Q: What is the target, and where does the nanobody sit?

A: It is a ribokinase from Hyphomicrobiales. The site combines a charged helical surface with nearby strands and loops. All structures and outcomes here are computed, with no experiment behind them.

Q: The target sequence is: MDGHIPEAALHYAKACRKHGIMTSLDGGAVRENTEELLDYIDVAIVSELFCEQLGRSAEDTLEYLRAKGVKVGGVTQGEKGLLWYEAKSPIKRLAALSVPKERVLDTNGAGDTFHGAYVYGYLSNPKGAWEDHFKLARSASAHAIQFLGNEASLPTVQDLDNVQKNFPASDE

The starting nanobody, numbered sequentially rather than by an antibody scheme, is: QVQLVESGGGLVQAGGSLRLSCAASGFTVSTRSMYWYRQAPGKEREWVAAIYPERGRTEYADSVKGRFTISRDNAKNTVYLQMNSLKPEDTAVYYCYVYVGGNYWGQGTQVTVSA

Here is the predicted structure of the unmutated complex.
């Protein structure tokens, strides 16, 4: 019986909206309640798998999220980086850091690390630009994929600085 | 090569109407979201209207809602912006925009609304 999780998530999202608390969705996969839940989500960063399950391209998925009222939407595309928008902006791309393939050991948890990092960035500076929160998340993910397992992959502030210096984005 | 060409701008008195056109080439307008933006002198470019692929659903900025209508003609591969009840505040350069593997803008068309 797993009907309790969908109802709890929806209840929580509604409560957050009522109290003006920002809600974020890490959309690894489409679920039964995803469409209704999105009506209450402020920030949605989803995977290419999520797009595939909707039967949409990345751009079409961003249009879907915008139509649901999601204020900041994005699709993570691995080596291509993040395709994203803020409010009604033109679609933007944040290029991935140029981590060489031989340094990539484990991509498990990269999406969770990305999500945790931009949430941390937002909570640390709620008035900061979303581009900066996603740059922080990009660095965290680039660091994490160079290690096996979750504990070894967690970055320090120095690790974030080092990965940015060592593996600059293709557009920087 | 993706290209957007706006036309139909001009000078009009307040309360008047204009229809802008955005002729597209290099892609099919019915398969993409299409947007109108505008930029008034000394201001940042702002979103005005959108038309989406699915059933031609539309969305408008609050400042133009009820006065402006975005539409498309798939046979002509063209997007329109019908602007009614124009106000001096609508004076701007109007731009058509699409994302097709990159951001593409038209050259813009000037709309001037006199009091």
């Amino acid at each position: 019986m797993d009907g309790h999780i969908p109802e709890a998530a929806l209840h929580y999202a509604k409560a957050c909206r009522k109290h003006g608390i920002m809600t974020s969705l890490d959309g690894g996969a489409v679920r039964e309640n995803t469409e209704e839940l999105l009506d209450y989500i402020d920030v949605a960063i989803v995977s290419e798998l999520f797009c595939e399950q909707l039967g949409r391209s990345a751009e079409d998925t961003l249009e879907y999220l915008r139509a649901k009222g999601v204020k900041v939407g994005g699709v993570t595309q691995g080596e291509k980086g993040l395709l994203w928008y803020e409010a009604k902006s033109p679609i933007k791309r944040l290029a991935a850091l140029s981590v060489p393939k031989e340094r990539v050991l484990d991509t498990n948890g990269a999406g969770d690390t990305f999500h945790g990092a931009y949430v941390y960035g937002y909570l640390s500076n709620p008035k900061g630009a979303w581009e900066d929160h996603f740059k922080l998340a990009r660095s965290a993910s680039a660091h994490a994929i160079q290690f096996l397992g979750n504990e070894a992959s967690l970055p320090t502030v120095q690790d974030l600085d080092n990965v940015q210096k060592n593996f600059p984005a293709s557009d920087e | 090569q993706v290209q957007l060409v706006e036309s139909g701008g001009g000078l009009v008195q307040a309360g008047g109407s204009l229809r802008l056109s955005c002729a597209a080439s290099g892609f099919t307008v019915s398969t993409r979201s299409m947007y109108w933006y505008r930029q008034a002198p000394g201001k940042e470019r702002e979103w005005v209207a959108a038309i989406y692929p699915e059933r031609g659903r539309t969305e408008y900025a609050d400042s133009v809602k009820g006065r402006f209508t975005i539409s498309r003609d798939n046979a002509k591969n063209t997007v329109y912006l019908q602007m009614n009840s124009l106000k001096p505040e609508d004076t701007a350069v109007y731009y058509c925009y699409v994302y097709v593997g990159g951001n593409y803008w038209g050259q813009g068309t000037q709309v001037t609304v006199s009091a």

What does T31N do in CDR1, where Thr31 grazes target Asp60?

A: It is predicted to be tolerated, leaving the parent sequence unchanged. Asn31 finds no steady partner, so this position seems peripheral.

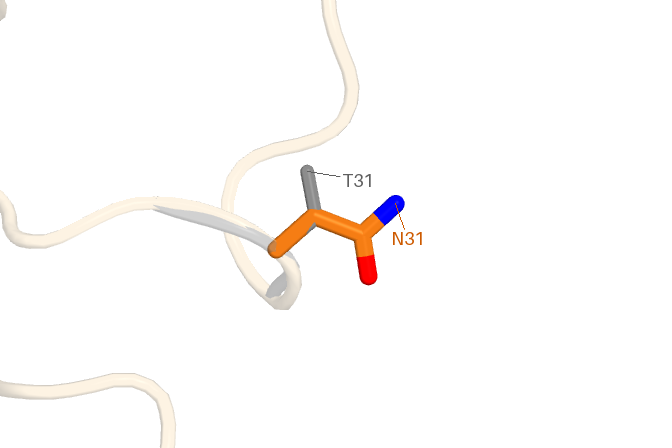
T31N, with the old side chain gray and the new orange; target residues, blue in close-ups, are too distant to appear here. In every panel, a dashed line is a polar contact in that particular model; the text follows the consensus of the predictions, so the two can differ.

Q: Val100 in CDR3 has no lasting target contact. What about V100R?

A: This mutant is a better predicted binder and becomes the parent sequence. Arg100 only brushes target Glu59, so general charge attraction may be the reason.

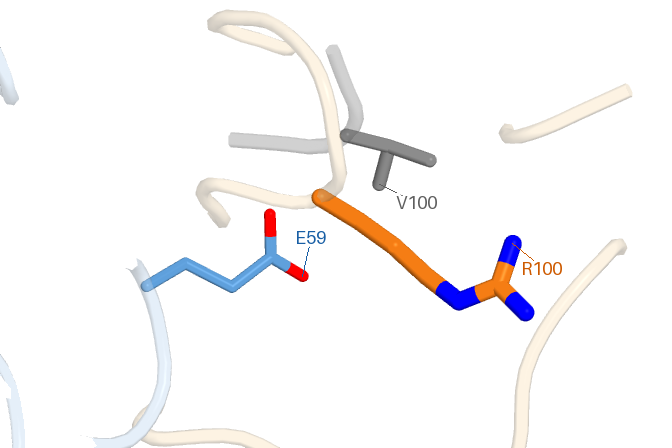
V100R with target Glu59.

Q: Tyr97 in CDR3 rests on target Pro90 and hydrogen-bonds to the Ile91 backbone. How does Y97F fare?

A: It is predicted to be severely damaging and is dropped. No reliable pose emerges. Phenylalanine keeps the ring but lacks the hydroxyl, suggesting that the hydrogen bond matters.

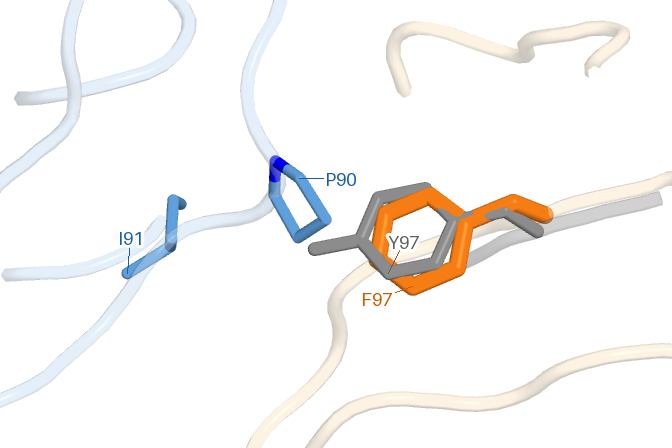
Y97F with target Pro90 and Ile91.

Q: And Y52M in CDR2, where Tyr52 lightly touches target Arg66 and Lys88?

A: The mutation is computed to be highly unfavorable, so Tyr52 stays. The binder's placement becomes uncertain, which such faint contacts do not explain.

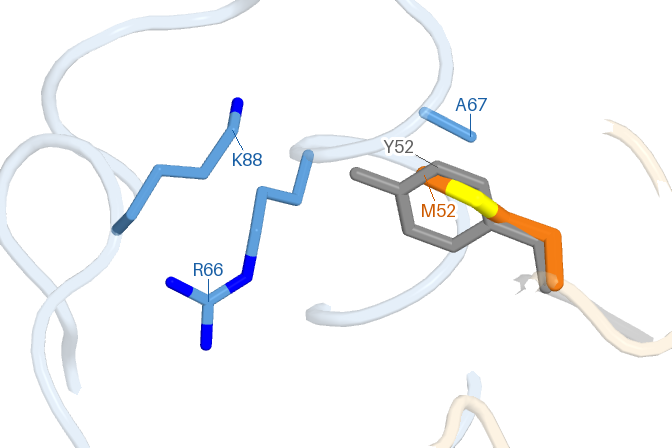
Y52M, overlaid on the parent pose, with target Arg66, Ala67 and Lys88.

Q: Its neighbor Pro53 skims target Glu63. What follows from P53S?

A: It is predicted to stabilize the complex and is kept. Ser53 hydrogen-bonds to Glu63, probably helped by having donors that proline lacks. Binder Tyr52 also settles against target Ala67, and binder Arg57 bonds to that residue's backbone.

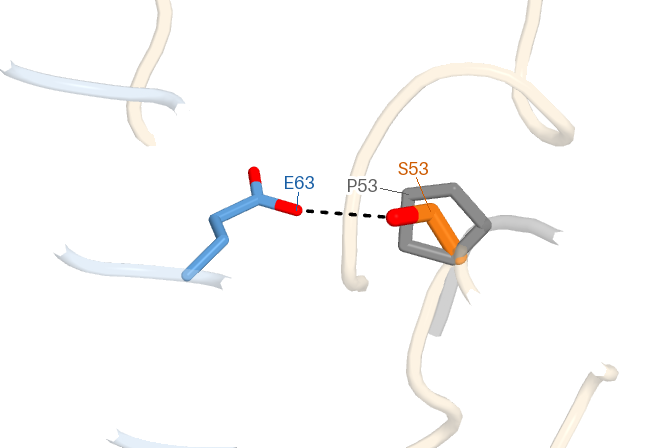
P53S with target Glu63.

Q: Ser33 in CDR1 lies against target Glu63, hydrogen-bonding through backbone and side chain. What does S33L do?

A: It is predicted to destabilize the complex greatly and is set aside. There is no dependable pose; leucine removes a hydroxyl and may crowd its present neighbors.

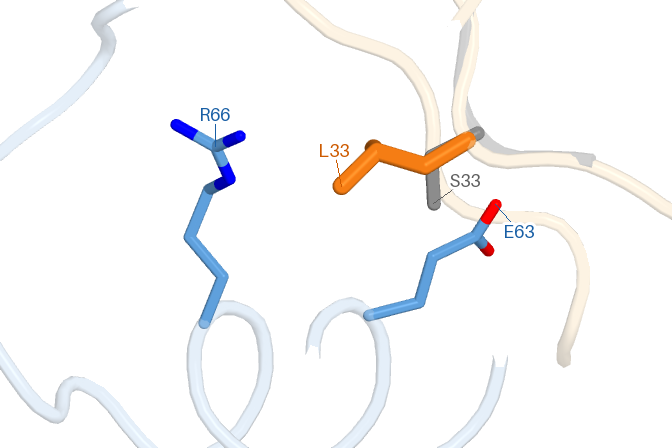
S33L, overlaid on the parent pose, with target Glu63 and Arg66.

Q: Tyr35 in CDR1 presses on target Arg66 and hydrogen-bonds to it. What about Y35I?

A: The mutant is a poorer predicted binder and is not kept. Ile35 hardly reaches Arg66, and binder Arg32 loses its packing on target Glu59. The short, branched side chain apparently leaves the lost contacts unreplaced.

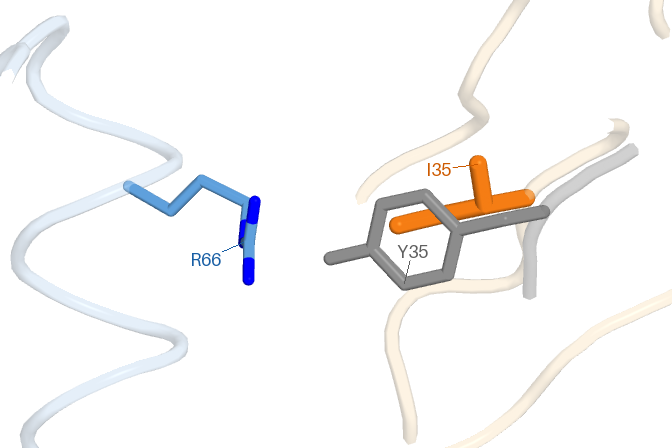
Y35I with target Arg66.

Q: How does E54S fare in CDR2, where Glu54 forms a salt bridge with target Arg56?

A: It is computed to be strongly unfavorable, so Glu54 remains. Short, neutral Ser54 only grazes Arg56, which points to the charge pair as an anchor.

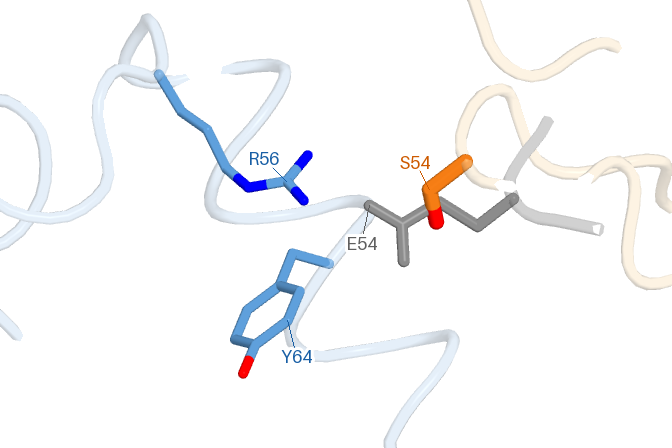
E54S with target Arg56 and Tyr64.

Q: What if S33L and Y35M come together, replacing the hydrogen-bonding partners of target Glu63 and Arg66?

A: The pair is predicted to be advantageous, and both join the parent sequence. Leu33 keeps the backbone bond to Glu63 and packs against Glu63 and Arg66, while Met35 lightly touches Arg66, Lys88 and Ser89. Target Glu63 gains packing from binder Tyr52 and a backbone bond from Ser53, but loses a salt bridge with Arg32.

Since S33L alone is predicted to be so damaging, flexible methionine may make room for leucine. Y35M by itself is untested.

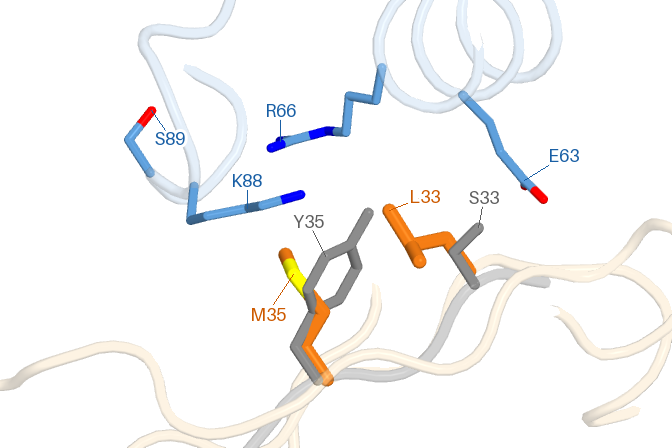
S33L and Y35M with target Glu63, Arg66, Lys88 and Ser89.

Q: The backbone of Gly101 in CDR3 hydrogen-bonds to target Glu59. What does G101S change?

A: The outcome is computed to be neutral, and Gly101 stays. Serine keeps that bond and adds another to Glu59, perhaps gaining little because water competes for it.

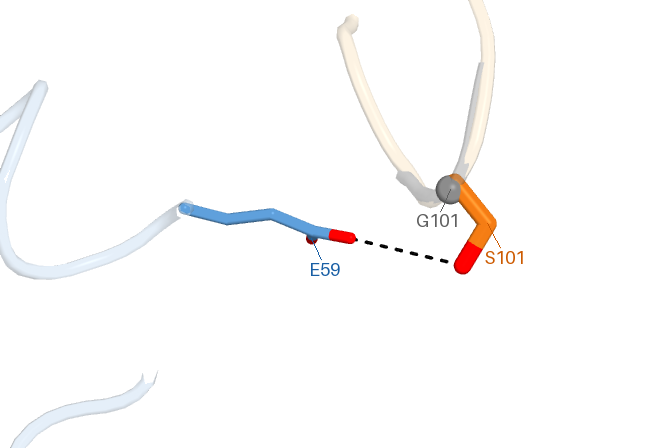
G101S with target Glu59.

Q: Leu33 packs on target Glu63 and Arg66, and Ser53 bonds twice to Glu63. What about reverting both with L33S and S53P?

A: This is predicted to be damaging, so neither reversion is kept. Ser33 bonds twice to Glu63, but Pro53 barely meets it and binder Tyr52 no longer packs there. New contacts from binder Arg32 to Glu63, and from Met35 and Arg57 to Arg66, apparently fail to compensate. The two mutations' effects cannot be separated.

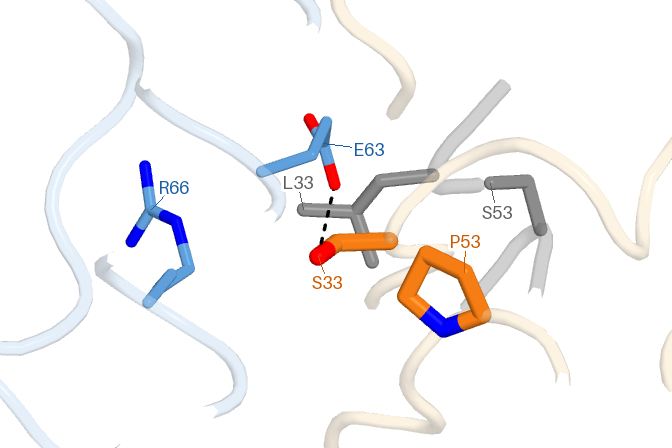
L33S and S53P with target Glu63 and Arg66.

Q: What does Y97I do, given Tyr97's contacts with target Pro90 and Ile91?

A: It gives a far poorer predicted binder and is discarded. No convincing pose forms, plausibly because isoleucine offers neither a flat ring nor a hydrogen-bonding side chain.

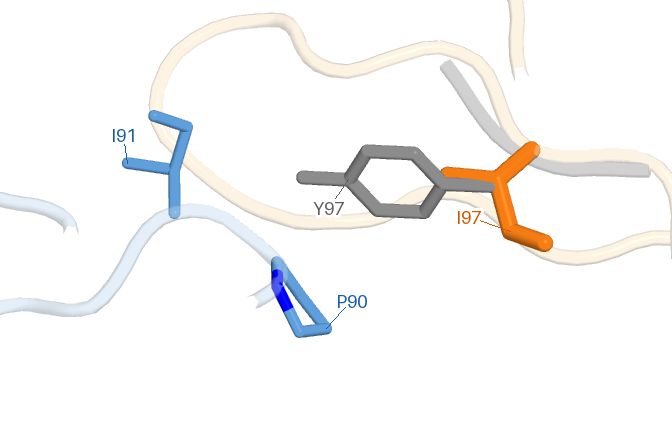
Y97I, overlaid on the parent pose, with target Pro90 and Ile91.

Q: Arg32 in CDR1 makes a salt bridge with target Asp60. How does R32S fare?

A: It is predicted to be tolerated, without displacing the parent sequence. Ser32 just brushes target Glu63. Binder Leu33 loses its backbone bond to Glu63 and its packing on Arg66, where Met35 now packs. The salt bridge seems dispensable.

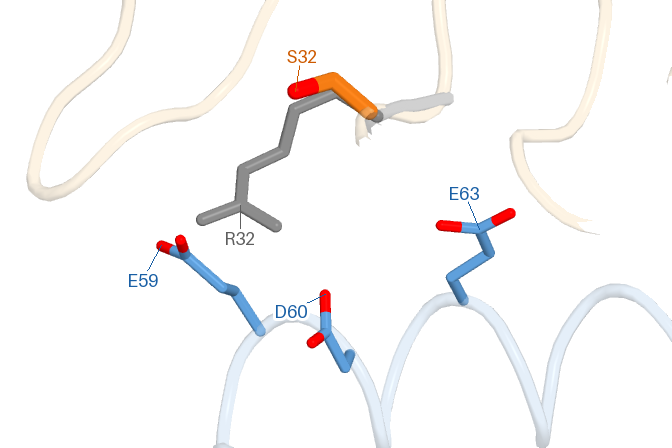
R32S with target Glu59, Asp60 and Glu63.

Q: And Y97Q, in place of the tyrosine that holds target Pro90 and Ile91?

A: The mutation is computed to be unfavorable and is not adopted. Gln97 scarcely touches Pro90 and misses the Ile91 bond, so polarity alone appears insufficient.

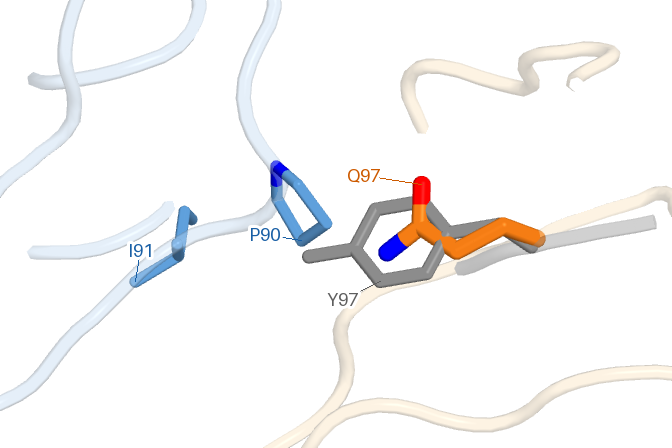
Y97Q with target Pro90 and Ile91.

Q: What happens to Ser53's two hydrogen bonds with target Glu63 under S53H?

A: Predicted binding is about the same, and Ser53 is retained. His53 preserves both bonds and adds packing on Glu63, suggesting that hydrogen bonding counts for more than size here.

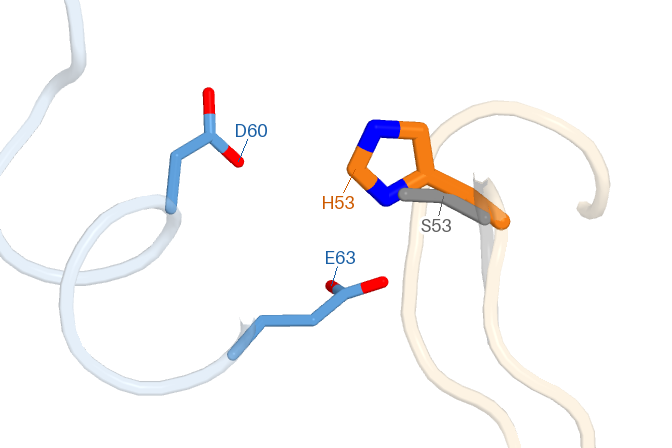
S53H with target Asp60 and Glu63.

Q: Tyr52 now lies against target Glu63, Arg66 and Ala67, and Tyr97 holds Pro90 and Ile91. What about Y52M with Y97E?

A: Together they are predicted to destabilize the complex severely, and both are dropped. The pose is unreliable. Losing either aromatic ring could be responsible.

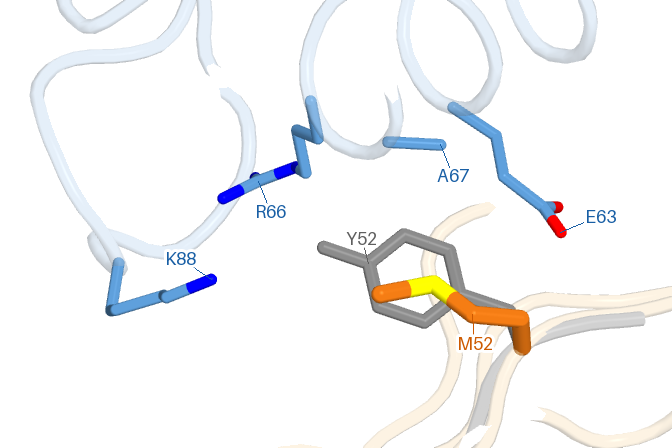
Y52M, overlaid on the parent pose, with target Glu63, Arg66, Ala67 and Lys88.

Q: The binder's own Glu59, in CDR2, forms a salt bridge with target Lys88. What if E59D accompanies Y97R, which replaces the partner of Pro90 and Ile91?

A: The combination is computed to be very unfavorable and is left behind. No trustworthy pose results. Aspartate might fall short of Lys88, but losing Tyr97 could suffice.

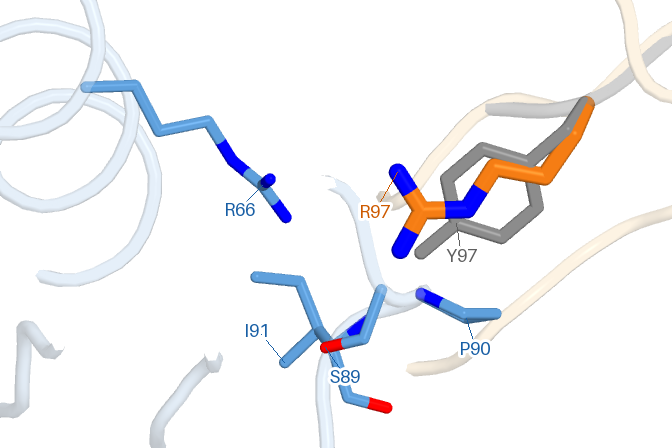
Y97R, overlaid on the parent pose, with target Arg66, Ser89, Pro90 and Ile91.

Q: How do S53Y and Y97L fare, replacing the residues bonded to target Glu63 and Ile91?

A: This mutant is a poorer predicted binder, so the parent sequence stands. Tyr53 packs on Glu63 and Leu97 on Pro90, but both positions lose their hydrogen bonds. That probably explains the decline, though neither mutation is isolated.

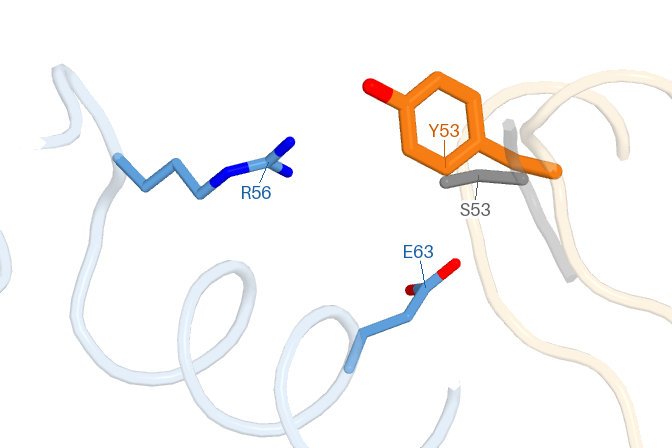
S53Y with target Arg56 and Glu63.

Q: Which design comes out best overall?

A: The one carrying S33L, Y35M, P53S and V100R, a far better predicted binder than the start, with a confidently modelled interface.

Its sequence is: QVQLVESGGGLVQAGGSLRLSCAASGFTVSTRLMMWYRQAPGKEREWVAAIYSERGRTEYADSVKGRFTISRDNAKNTVYLQMNSLKPEDTAVYYCYVYRGGNYWGQGTQVTVSA

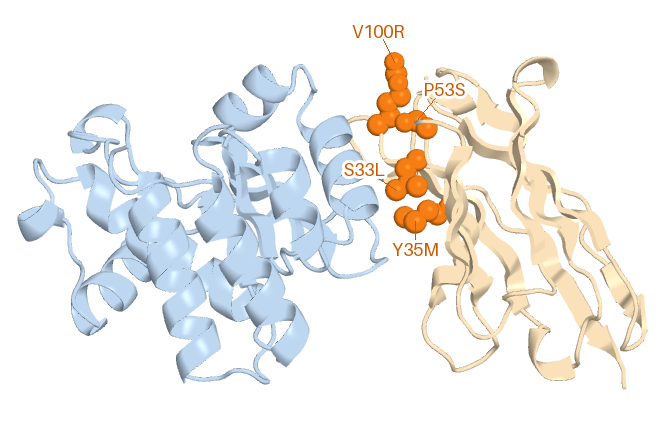
The final complex, with the target pale blue, the binder pale orange and the mutated side chains as orange spheres.

Q: What does this target want from a binder?

A: The predictions favor tyrosine at binder position 97, with a ring for target Pro90 and a hydroxyl for the Ile91 backbone. Along the target helix, they favor Tyr52 for packing, a donor such as serine or histidine at 53 for Glu63, and Leu33 paired with Met35. They also favor acidic Glu54 opposite target Arg56, and arginine over valine at 100.

Binder Tyr37, Trp47, Glu59, Tyr99, Asn103 and Trp105 complete the modelled interface, mostly around target residues 88 to 91, but none is tested alone. Positions 31, 32 and 101 each accept the one substitution tried. The predictions argue against replacing Tyr97 or Tyr52, removing the charge at 54, placing isoleucine at 35, or introducing Leu33 while Tyr35 remains.